The target was the Moraxellaceae protein annotated as mesenchymal stem cell protein DSCD75, possibly just one domain of it. Its binding site comprised an exposed β-strand, the neighbouring sheet face, and nearby helix and loop residues. Every structure and outcome here was computed, and no binding was measured.

Target sequence: MVVAGSTIQYRKRIRAFEKVTLKTKIVGIDARWMYIEQSMWVKGKPCSSALLRTGVTEGGRVIDTSRVLTALGQSEWELPPTGYVAEWIVSDADRPWPPVA

The starting design, an 86-residue minibinder: SLKEILKRLFSSKEFKEISDTRYEIREDGNRATVDFFDENGNEYNRIIVEIKGSDGREIIITMDASNKKLAPKIAILLAKAVLSVQ

This is the structural model for those sequences.
């Protein structure tokens, strides 16, 4: 598994001894990437939220999501990114590479 | 069933962190709770797997992030694996 990109919001500081719950959800699937939301919660209140662009690797190469989903009996992905995920994908695609010198 | 799916996944090489660990699975419909126990029988983590959505493709994994024995990436791998067998 590889993380090809990410963005994170920090809204509340987590103190050293607090009990932290991690929630993980698949929030989008396209031809190559699965988008994961991972959020951290303390006492039922959200503290941070990360959006991750992740790929499945085989032999060091990222494989298409259709191969990951073949057990579902379909050859196409059916969770297209929407909302803030779709907007982030669009805006992130315009980030310069190489970065500013 | 979700319990049977999880037993099969936890036996696979992809979940080596879990495969040698004592665990108990309790399922209720589209939700399963997995409790993990150390050598002394003390619970040290809990993973909750939920399947939601009209097509059953909304997978939510909840775990205790304070416990160093289970890495947060395990939740990502588990969510992907559960989705792939739906």
């Amino acid at each position: 598994m590889v993380v090809a990109g990410s963005t994170i919001q920090y809204r509340k500081r987590i103190r050293a001894f607090e009990k932290v719950t991690l929630k993980t959800k698949i929030v989008g699937i396209d031809a190559r990437w699965m988008y994961i939301e991972q959020s951290m919660w303390v006492k039922g209140k959200p503290c941070s939220s990360a959006l991750l662009r992740t790929g499945v690797t085989e032999g060091g190469r990222v494989i298409d999501t259709s191969r990951v989903l073949t057990a579902l009996g379909q050859s196409e992905w059916e969770l297209p990114p929407t909302g803030y995920v779709a907007e982030w994908i669009v805006s992130d695609a315009d980030r310069p590479w190489p970065p500013v010198a | 069933s979700l319990k049977e799916i999880l037993k099969r996944l936890f036996s696979s090489k992809e979940f080596k962190e879990i495969s040698d660990t004592r665990y108990e699975i309790r399922e209720d419909g589209n939700r399963a709770t997995v409790d993990f126990f150390d050598e002394n029988g003390n619970e040290y983590n809990r993973i909750i797997v939920e399947i939601k959505g009209s097509d059953g493709r909304e997978i939510i994994i909840t775990m205790d992030a304070s416990n160093k024995k289970l890495a947060p990436k395990i939740a990502i791998l588990l969510a992907k694996a559960v989705l792939s067998v739906q």

In the starting model, the binder's fourth strand paired with the target's, with backbone hydrogen bonds from I61, M63 and A65 to target T24, L22 and V20. Its third helix lay across the sheet, placing P72 on target L22, I76 on target M1, I36 and Q38, and A79 and L83 on target I26. Binder K80 rested on target M34 and hydrogen-bonded to target T54. Each candidate carried substitutions in the binder and was compared with the reference, the best design up to that point.

S11E+D64E made a far poorer predicted binder. Position 11, in the first helix, stayed clear of the target. On the pairing strand, D64 had grazed target K19 and V20, and E64 only grazed E18 and K19. The backbone bonds to target T24 and L22 disappeared, so disturbed strand pairing was a plausible cause.

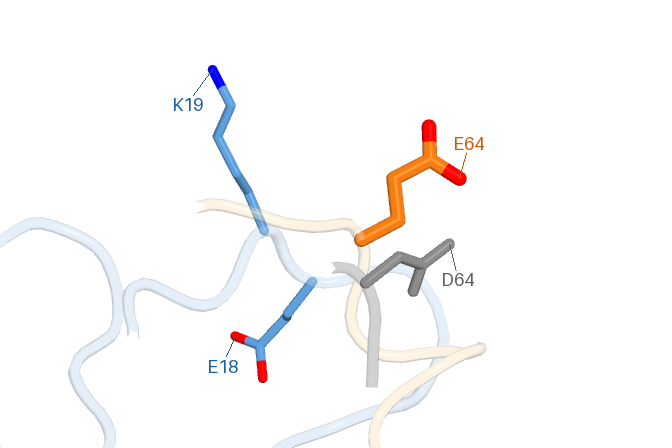
D64E near target E18 and K19, with the old binder laid onto the new pose; old side chains are gray, new ones orange and target residues blue. The close-ups each come from a single predicted structure, whose polar contacts are dashed; the description keeps to bonds found in a majority of the models.

S66R+A75Y+L77I was a much poorer predicted binder, with no reliable placement on the target. Loop residue S66 had hydrogen-bonded to the backbone of target V20, while A75 and L77 in the third helix had met target T24 and M1. Tyrosine may have been too large for alanine's space, though the substitutions could not be separated.

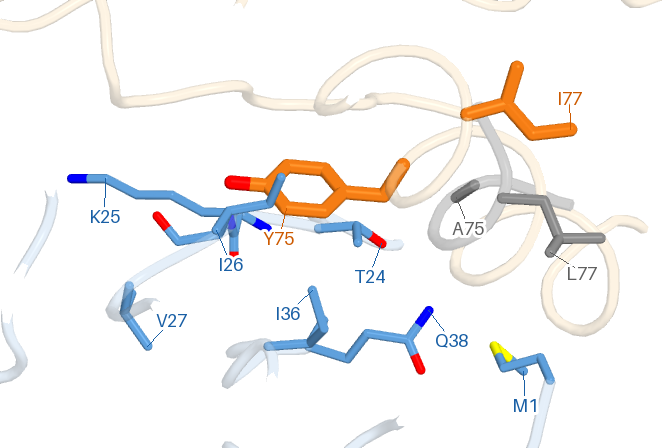
A75Y and L77I laid onto the earlier pose, near target M1, T24, I26, I36 and Q38.

L83I+S84G, at the end of the third helix, was an about equally good predicted binder. Isoleucine kept leucine's contact with target I26 and also reached L69, L72, Q74 and W77, a mostly hydrophobic patch. Glycine, like serine, only skimmed the target. Target M1 traded binder L77 for K73. The wider contact brought no clear gain, and the starting design remained the reference.

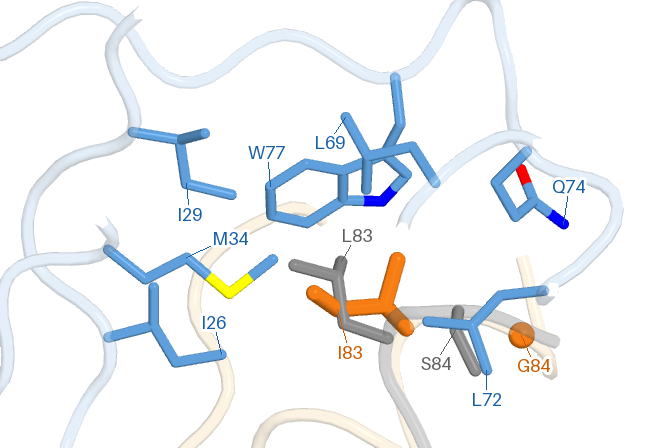
L83I and S84G among target I26, L69, L72, Q74 and W77.

With E58R+D64T+L83Y, the design became a far poorer predicted binder, and no trustworthy complex emerged. Strand residues E58 and D64 had lain loosely beside target K25 and K19, so the substitutions removed negative charge near lysines. Tyrosine may also have crowded the space where L83 had met target I26.

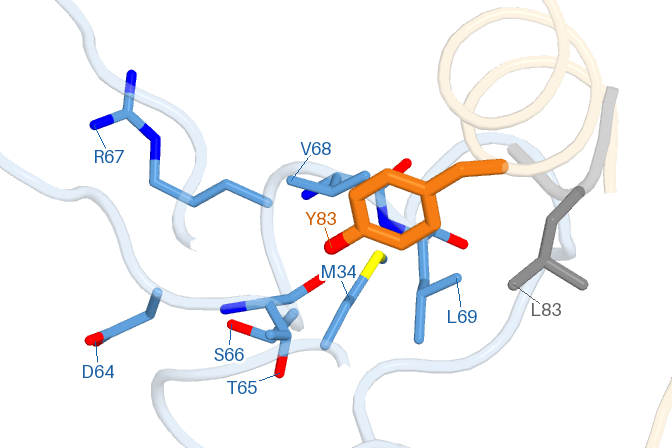
L83Y laid onto the earlier pose, near target M34, V68 and L69.

I61E+D64L also gave a far poorer predicted binder, without a dependable docking. I61 had paired with target T24 through its backbone. Glutamate can make the same bond, but it favors strands less than isoleucine and is costly to bury. D64L again removed an acid near target K19, so either could have been responsible.

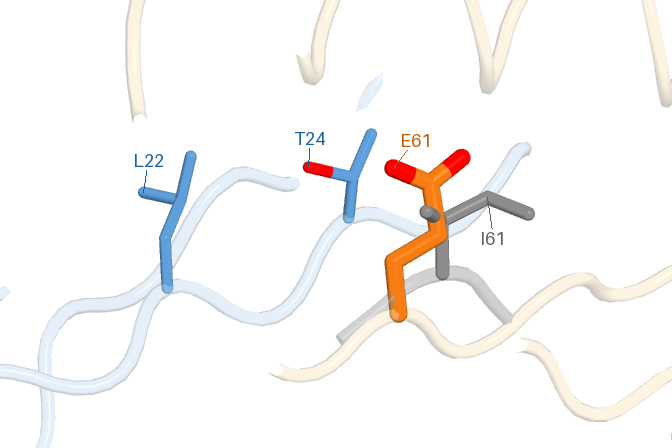
I61E laid onto the earlier pose, beside target L22 and T24.

I5V+L83I+S84G was a better predicted binder and became the reference. I83 went beyond leucine's contact with target I26 to reach M34, L69, Q74 and W77, and the G84 backbone hydrogen-bonded to target Q74. Binder R57 gained a bond to the backbone of target E78, and I59 settled against target W77. Only I5V distinguished this candidate from the earlier neutral one, yet position 5, in the first helix, made no lasting target contact. Its effect was presumably indirect, perhaps through the binder's own packing.

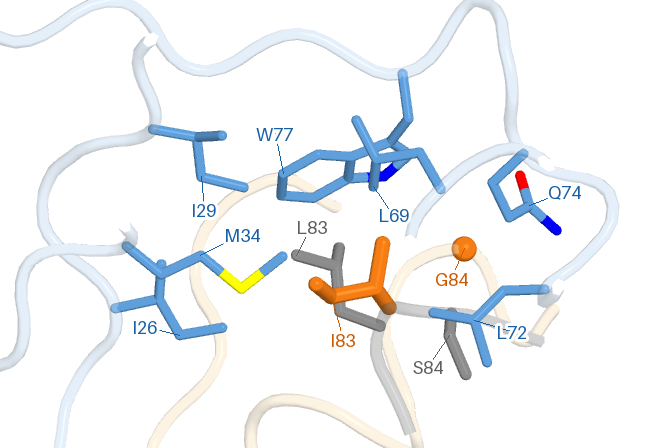
L83I and S84G with target I26, M34, L69, Q74 and W77.

R57Y+I76M+I83T produced a much poorer predicted binder whose position was uncertain. Tyrosine replaced the loop arginine that had rested on target W77 and bonded to target E78. Methionine put a more flexible chain against target I36, and threonine brought a hydroxyl to the hydrophobic patch around target I26. Any of these could have mattered.

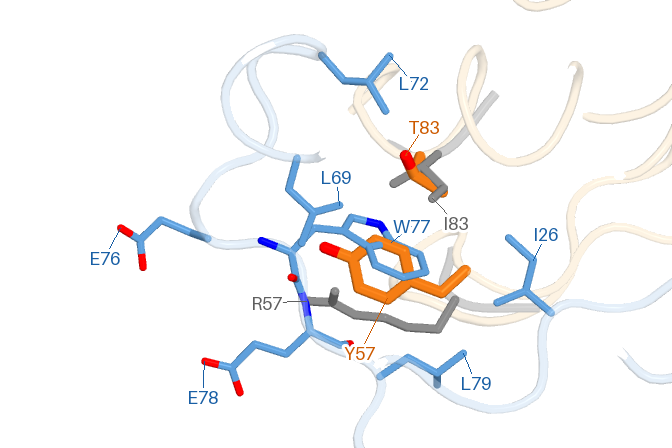
R57Y and I83T laid onto the earlier pose, near target I26, L69, L72, W77 and E78.

R57L+M63S+I76Y likewise was a far poorer predicted binder and could not be placed convincingly. Leucine lacked arginine's charge and hydrogen-bonding groups, serine offered little to cover target L22, and tyrosine was probably too bulky where I76 had met target M1, I36 and Q38.

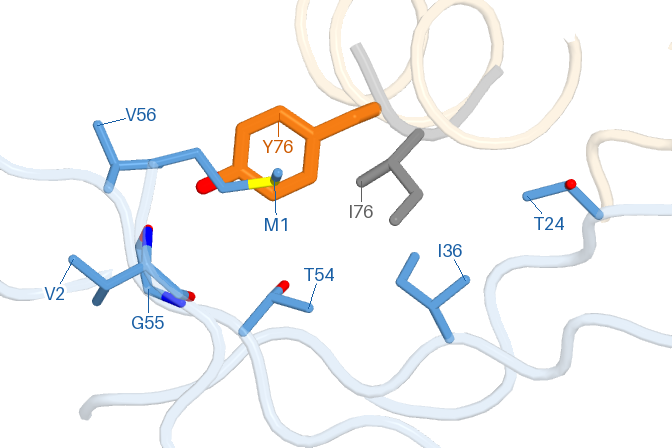
I76Y laid onto the earlier pose, near target M1, T24, I36 and T54.

A far poorer predicted binder came from I59P+I76V+G84S. The binder moved, and P59 only brushed target T24 and K25 where isoleucine had rested on W77. Proline has no backbone NH and generally suits strands badly. The shorter V76 kept target M1 and I36 but lost Q38, and S84 leaned on target L72 instead of bonding to Q74. Binder R57 also let go of target E78, as did I83 of target I26.

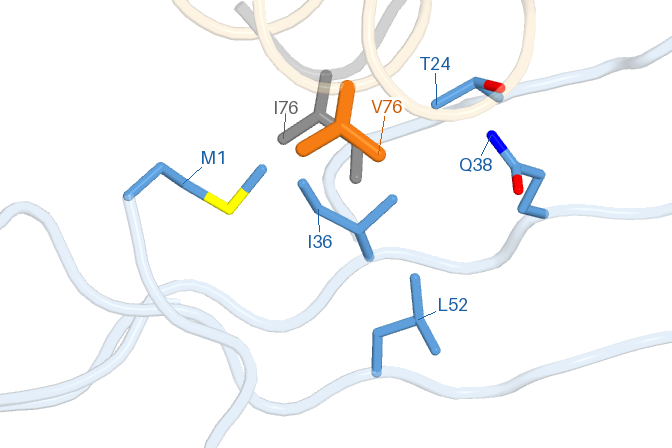
I76V among target M1, T24, I36, Q38 and L52.

R57E+I60M+I76D was a much poorer predicted binder, with no credible bound arrangement. It put an acid beside target E78 and another against the largely nonpolar surface at target M1 and I36, both likely to be unfavorable. It also replaced the strand-favoring isoleucine that had lain on target K25.

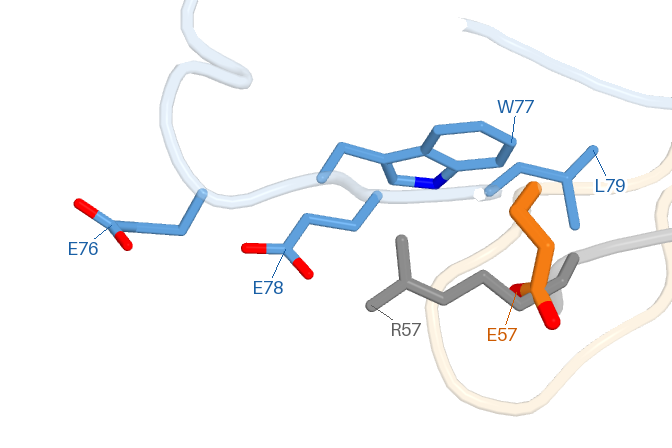
R57E laid onto the earlier pose, near target E76, W77 and E78.

G56A+I60M+I83V turned out a far poorer predicted binder as well. A56 lost glycine's faint contact with target W77, and M60 lay on target K23 instead of K25. V83 reached target L72, Q74 and W77 but no longer I26, M34 or L69, suggesting that valine was too short. The R57 bond to target E78 vanished too, possibly because alanine restricted the loop.

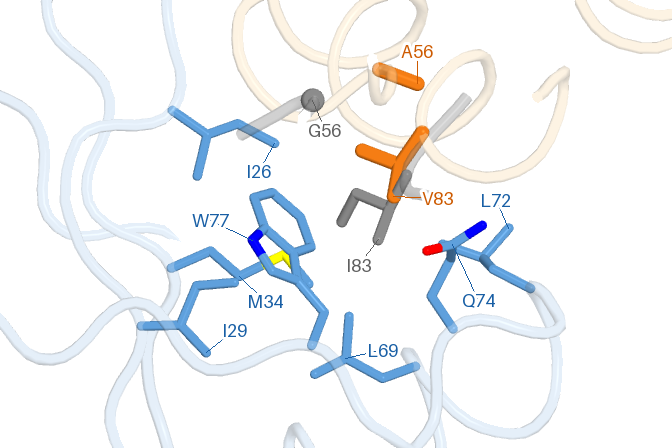
I83V and G56A with target I26, M34, L69, L72, Q74 and W77.

E58Y+M63W+A79V yielded a far poorer predicted binder that found no reliable seat. In the reference, E58 had formed a salt bridge with target K25, which tyrosine could not replace. The other substitutions added bulk against target L22 and I26, perhaps holding the binder away from the sheet.

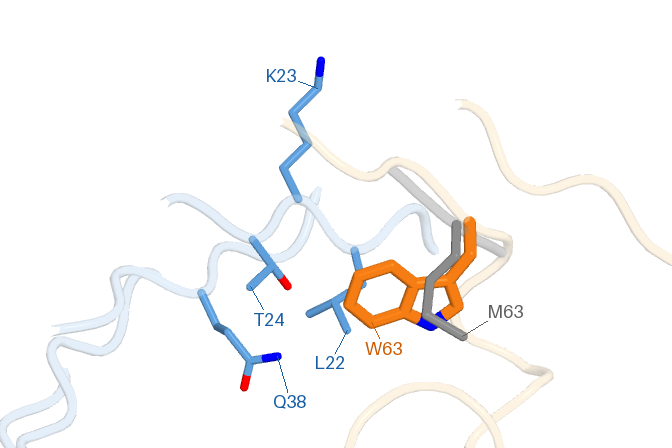
M63W laid onto the earlier pose, near target L22, K23, T24 and Q38.

E14F+A75G was a better predicted binder and took over as the reference. In the second helix, F14 reached target M1, giving a hydrophobic contact where glutamate had had no steady partner. G75 only skimmed target T24 and Q38, whereas alanine had pressed on T24. The strand slid along: binder I59 now paired with target T24 and M63 with target V20, while R57 bonded to target Q74 instead of E78. The new contact or the extra room could have accounted for the gain.

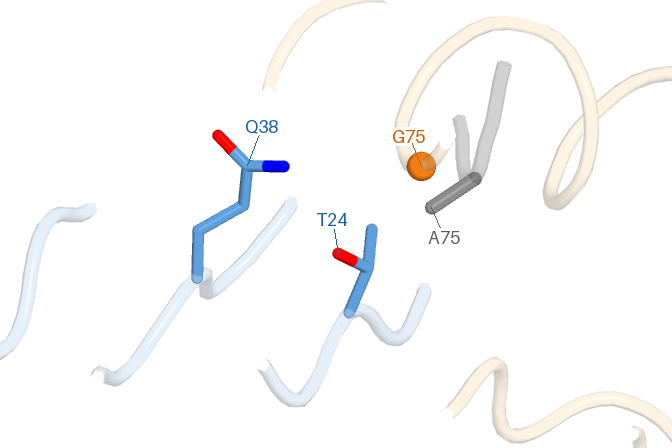
A75G beside target T24 and Q38.

S11E+F14E+M63Q was a better predicted binder again, and the next reference. The earlier strand alignment returned, with Q63 pairing with and resting on target L22, I61 pairing with target T24, and R57 bonding to target E78. Glutamine, similar in size to methionine, could plausibly cover the leucine while exposing its polar tip. The restored E14 hardly reached target M1, so the phenylalanine contact was dispensable here. E11 remained off the interface, and its acceptance made D64E the likelier culprit in the first candidate.

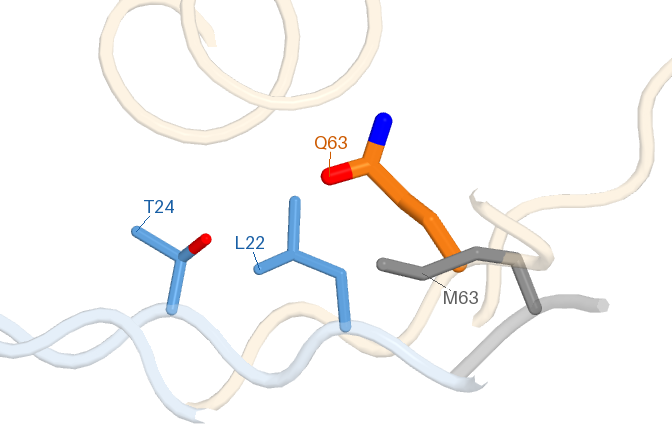
M63Q beside target L22 and T24, with the old binder laid onto the new pose.

E14L+I76L gave a poorer predicted binder. L14 made no lasting contact. L76 kept isoleucine's partners and added target L52, but the S66 bond to target V20, the I83 bond to target Q74 and the K73 contact with target M1 were lost. Leucine's different branching may have nudged the helix, at a cost elsewhere.

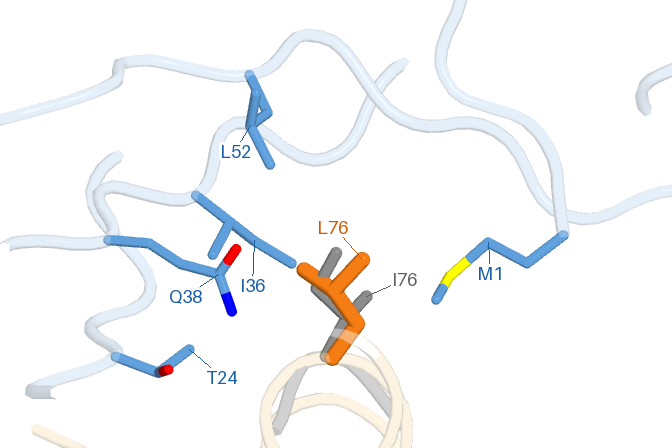
I76L among target M1, I36, Q38 and L52.

R57K+I61V+Q86E was neither a better nor a poorer predicted binder, so the reference stood. Lysine reproduced arginine's contact with target W77 and its bond to the E78 backbone, consistent with a long, basic side chain being enough. V61 kept the backbone pairing with target T24 but no longer packed against it, and the terminal E86 lost glutamine's contact with target Q74.

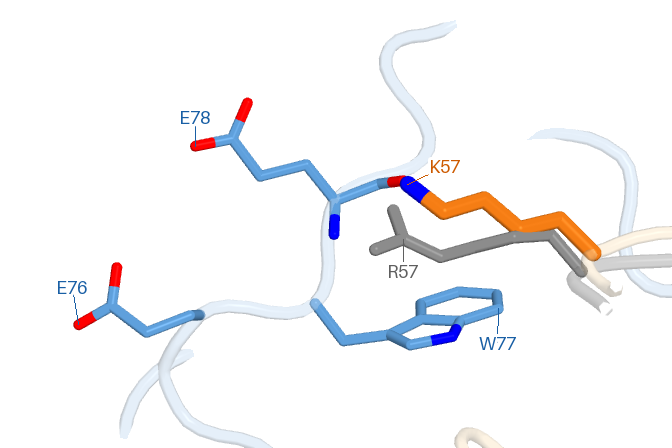
R57K near target E76, W77 and E78.

A71I+P72D+I83L, all in the third helix, made a much poorer predicted binder. I71 lost alanine's slight contact with target L22. D72 kept the backbone bond to target Q38, but lost proline's nonpolar contact with L22. L83 held target I26 and W77 while giving up L69 and L72. Reduced hydrophobic cover at both ends of the helix may have outweighed a regained salt bridge between binder E58 and target K25.

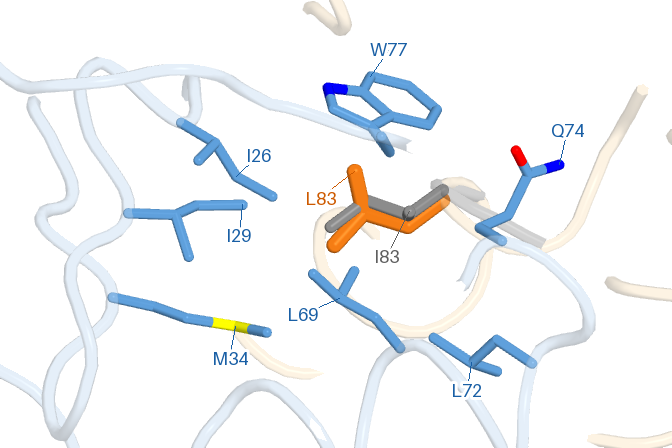
I83L among target I26, L69, L72, Q74 and W77.

Q63F+K80N+G84Q was a far poorer predicted binder. The strand slid again, with F63 pairing with target V20 instead of L22, although a similar slide had earlier accompanied a gain. The short N80 lost lysine's packing against target M34 and its hydrogen bond to target T54, a plausible source of the drop. Q84, like glycine, made only glancing contact.

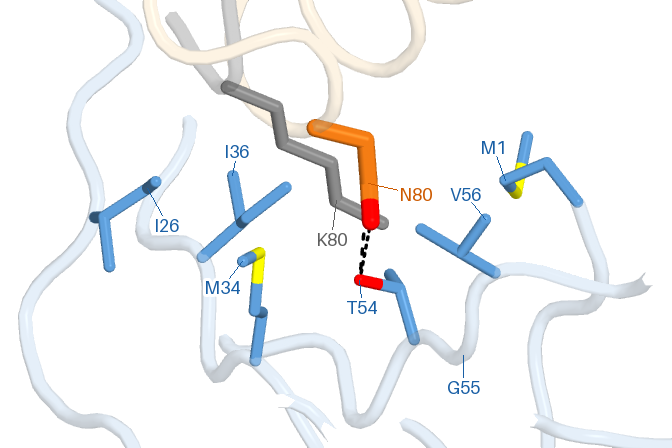
K80N near target M1, M34, I36, T54 and V56.

The best design overall was the reference reached with S11E+F14E+M63Q. It carried I5V+S11E+M63Q+A75G+L83I+S84G relative to the start and was a far better predicted binder, with a confidently modelled interface.

Its sequence: SLKEVLKRLFESKEFKEISDTRYEIREDGNRATVDFFDENGNEYNRIIVEIKGSDGREIIITQDASNKKLAPKIGILLAKAVIGVQ

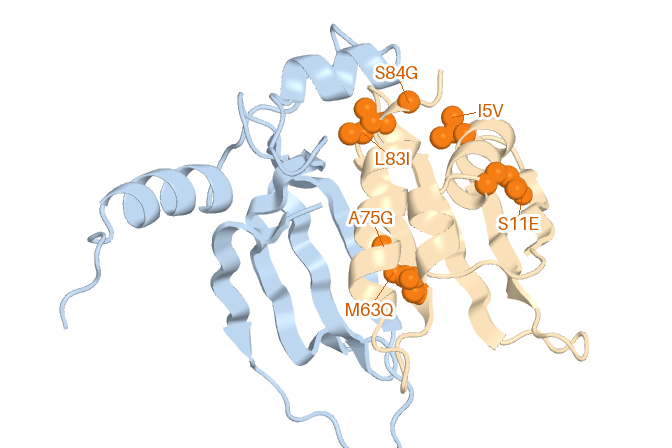
The final complex, with the target pale blue, the binder pale orange and side chains that differ from the start as orange spheres.

For this target, the predictions favored a binder strand paired with target V20 to T24, with a β-branched residue at 61, glutamine or methionine at 63, and D64 and S66 retained. On the helix they favored proline at 72 over target L22, small residues at 75 and 79, isoleucine at 76 against target M1, I36 and Q38, and lysine at 80 reaching target M34 and T54. Isoleucine at 83, followed by glycine, suited the patch formed by target I26, L69, L72 and W77, while arginine or lysine at 57 suited target W77 and E78.

The predictions disfavored aromatic bulk at 63, 75, 76 and 83, acids at 57, 61, 72 and 76, proline in the strand, and shorter side chains at 76, 80 and 83. These substitutions were all made in combination, so each warning remained an inference.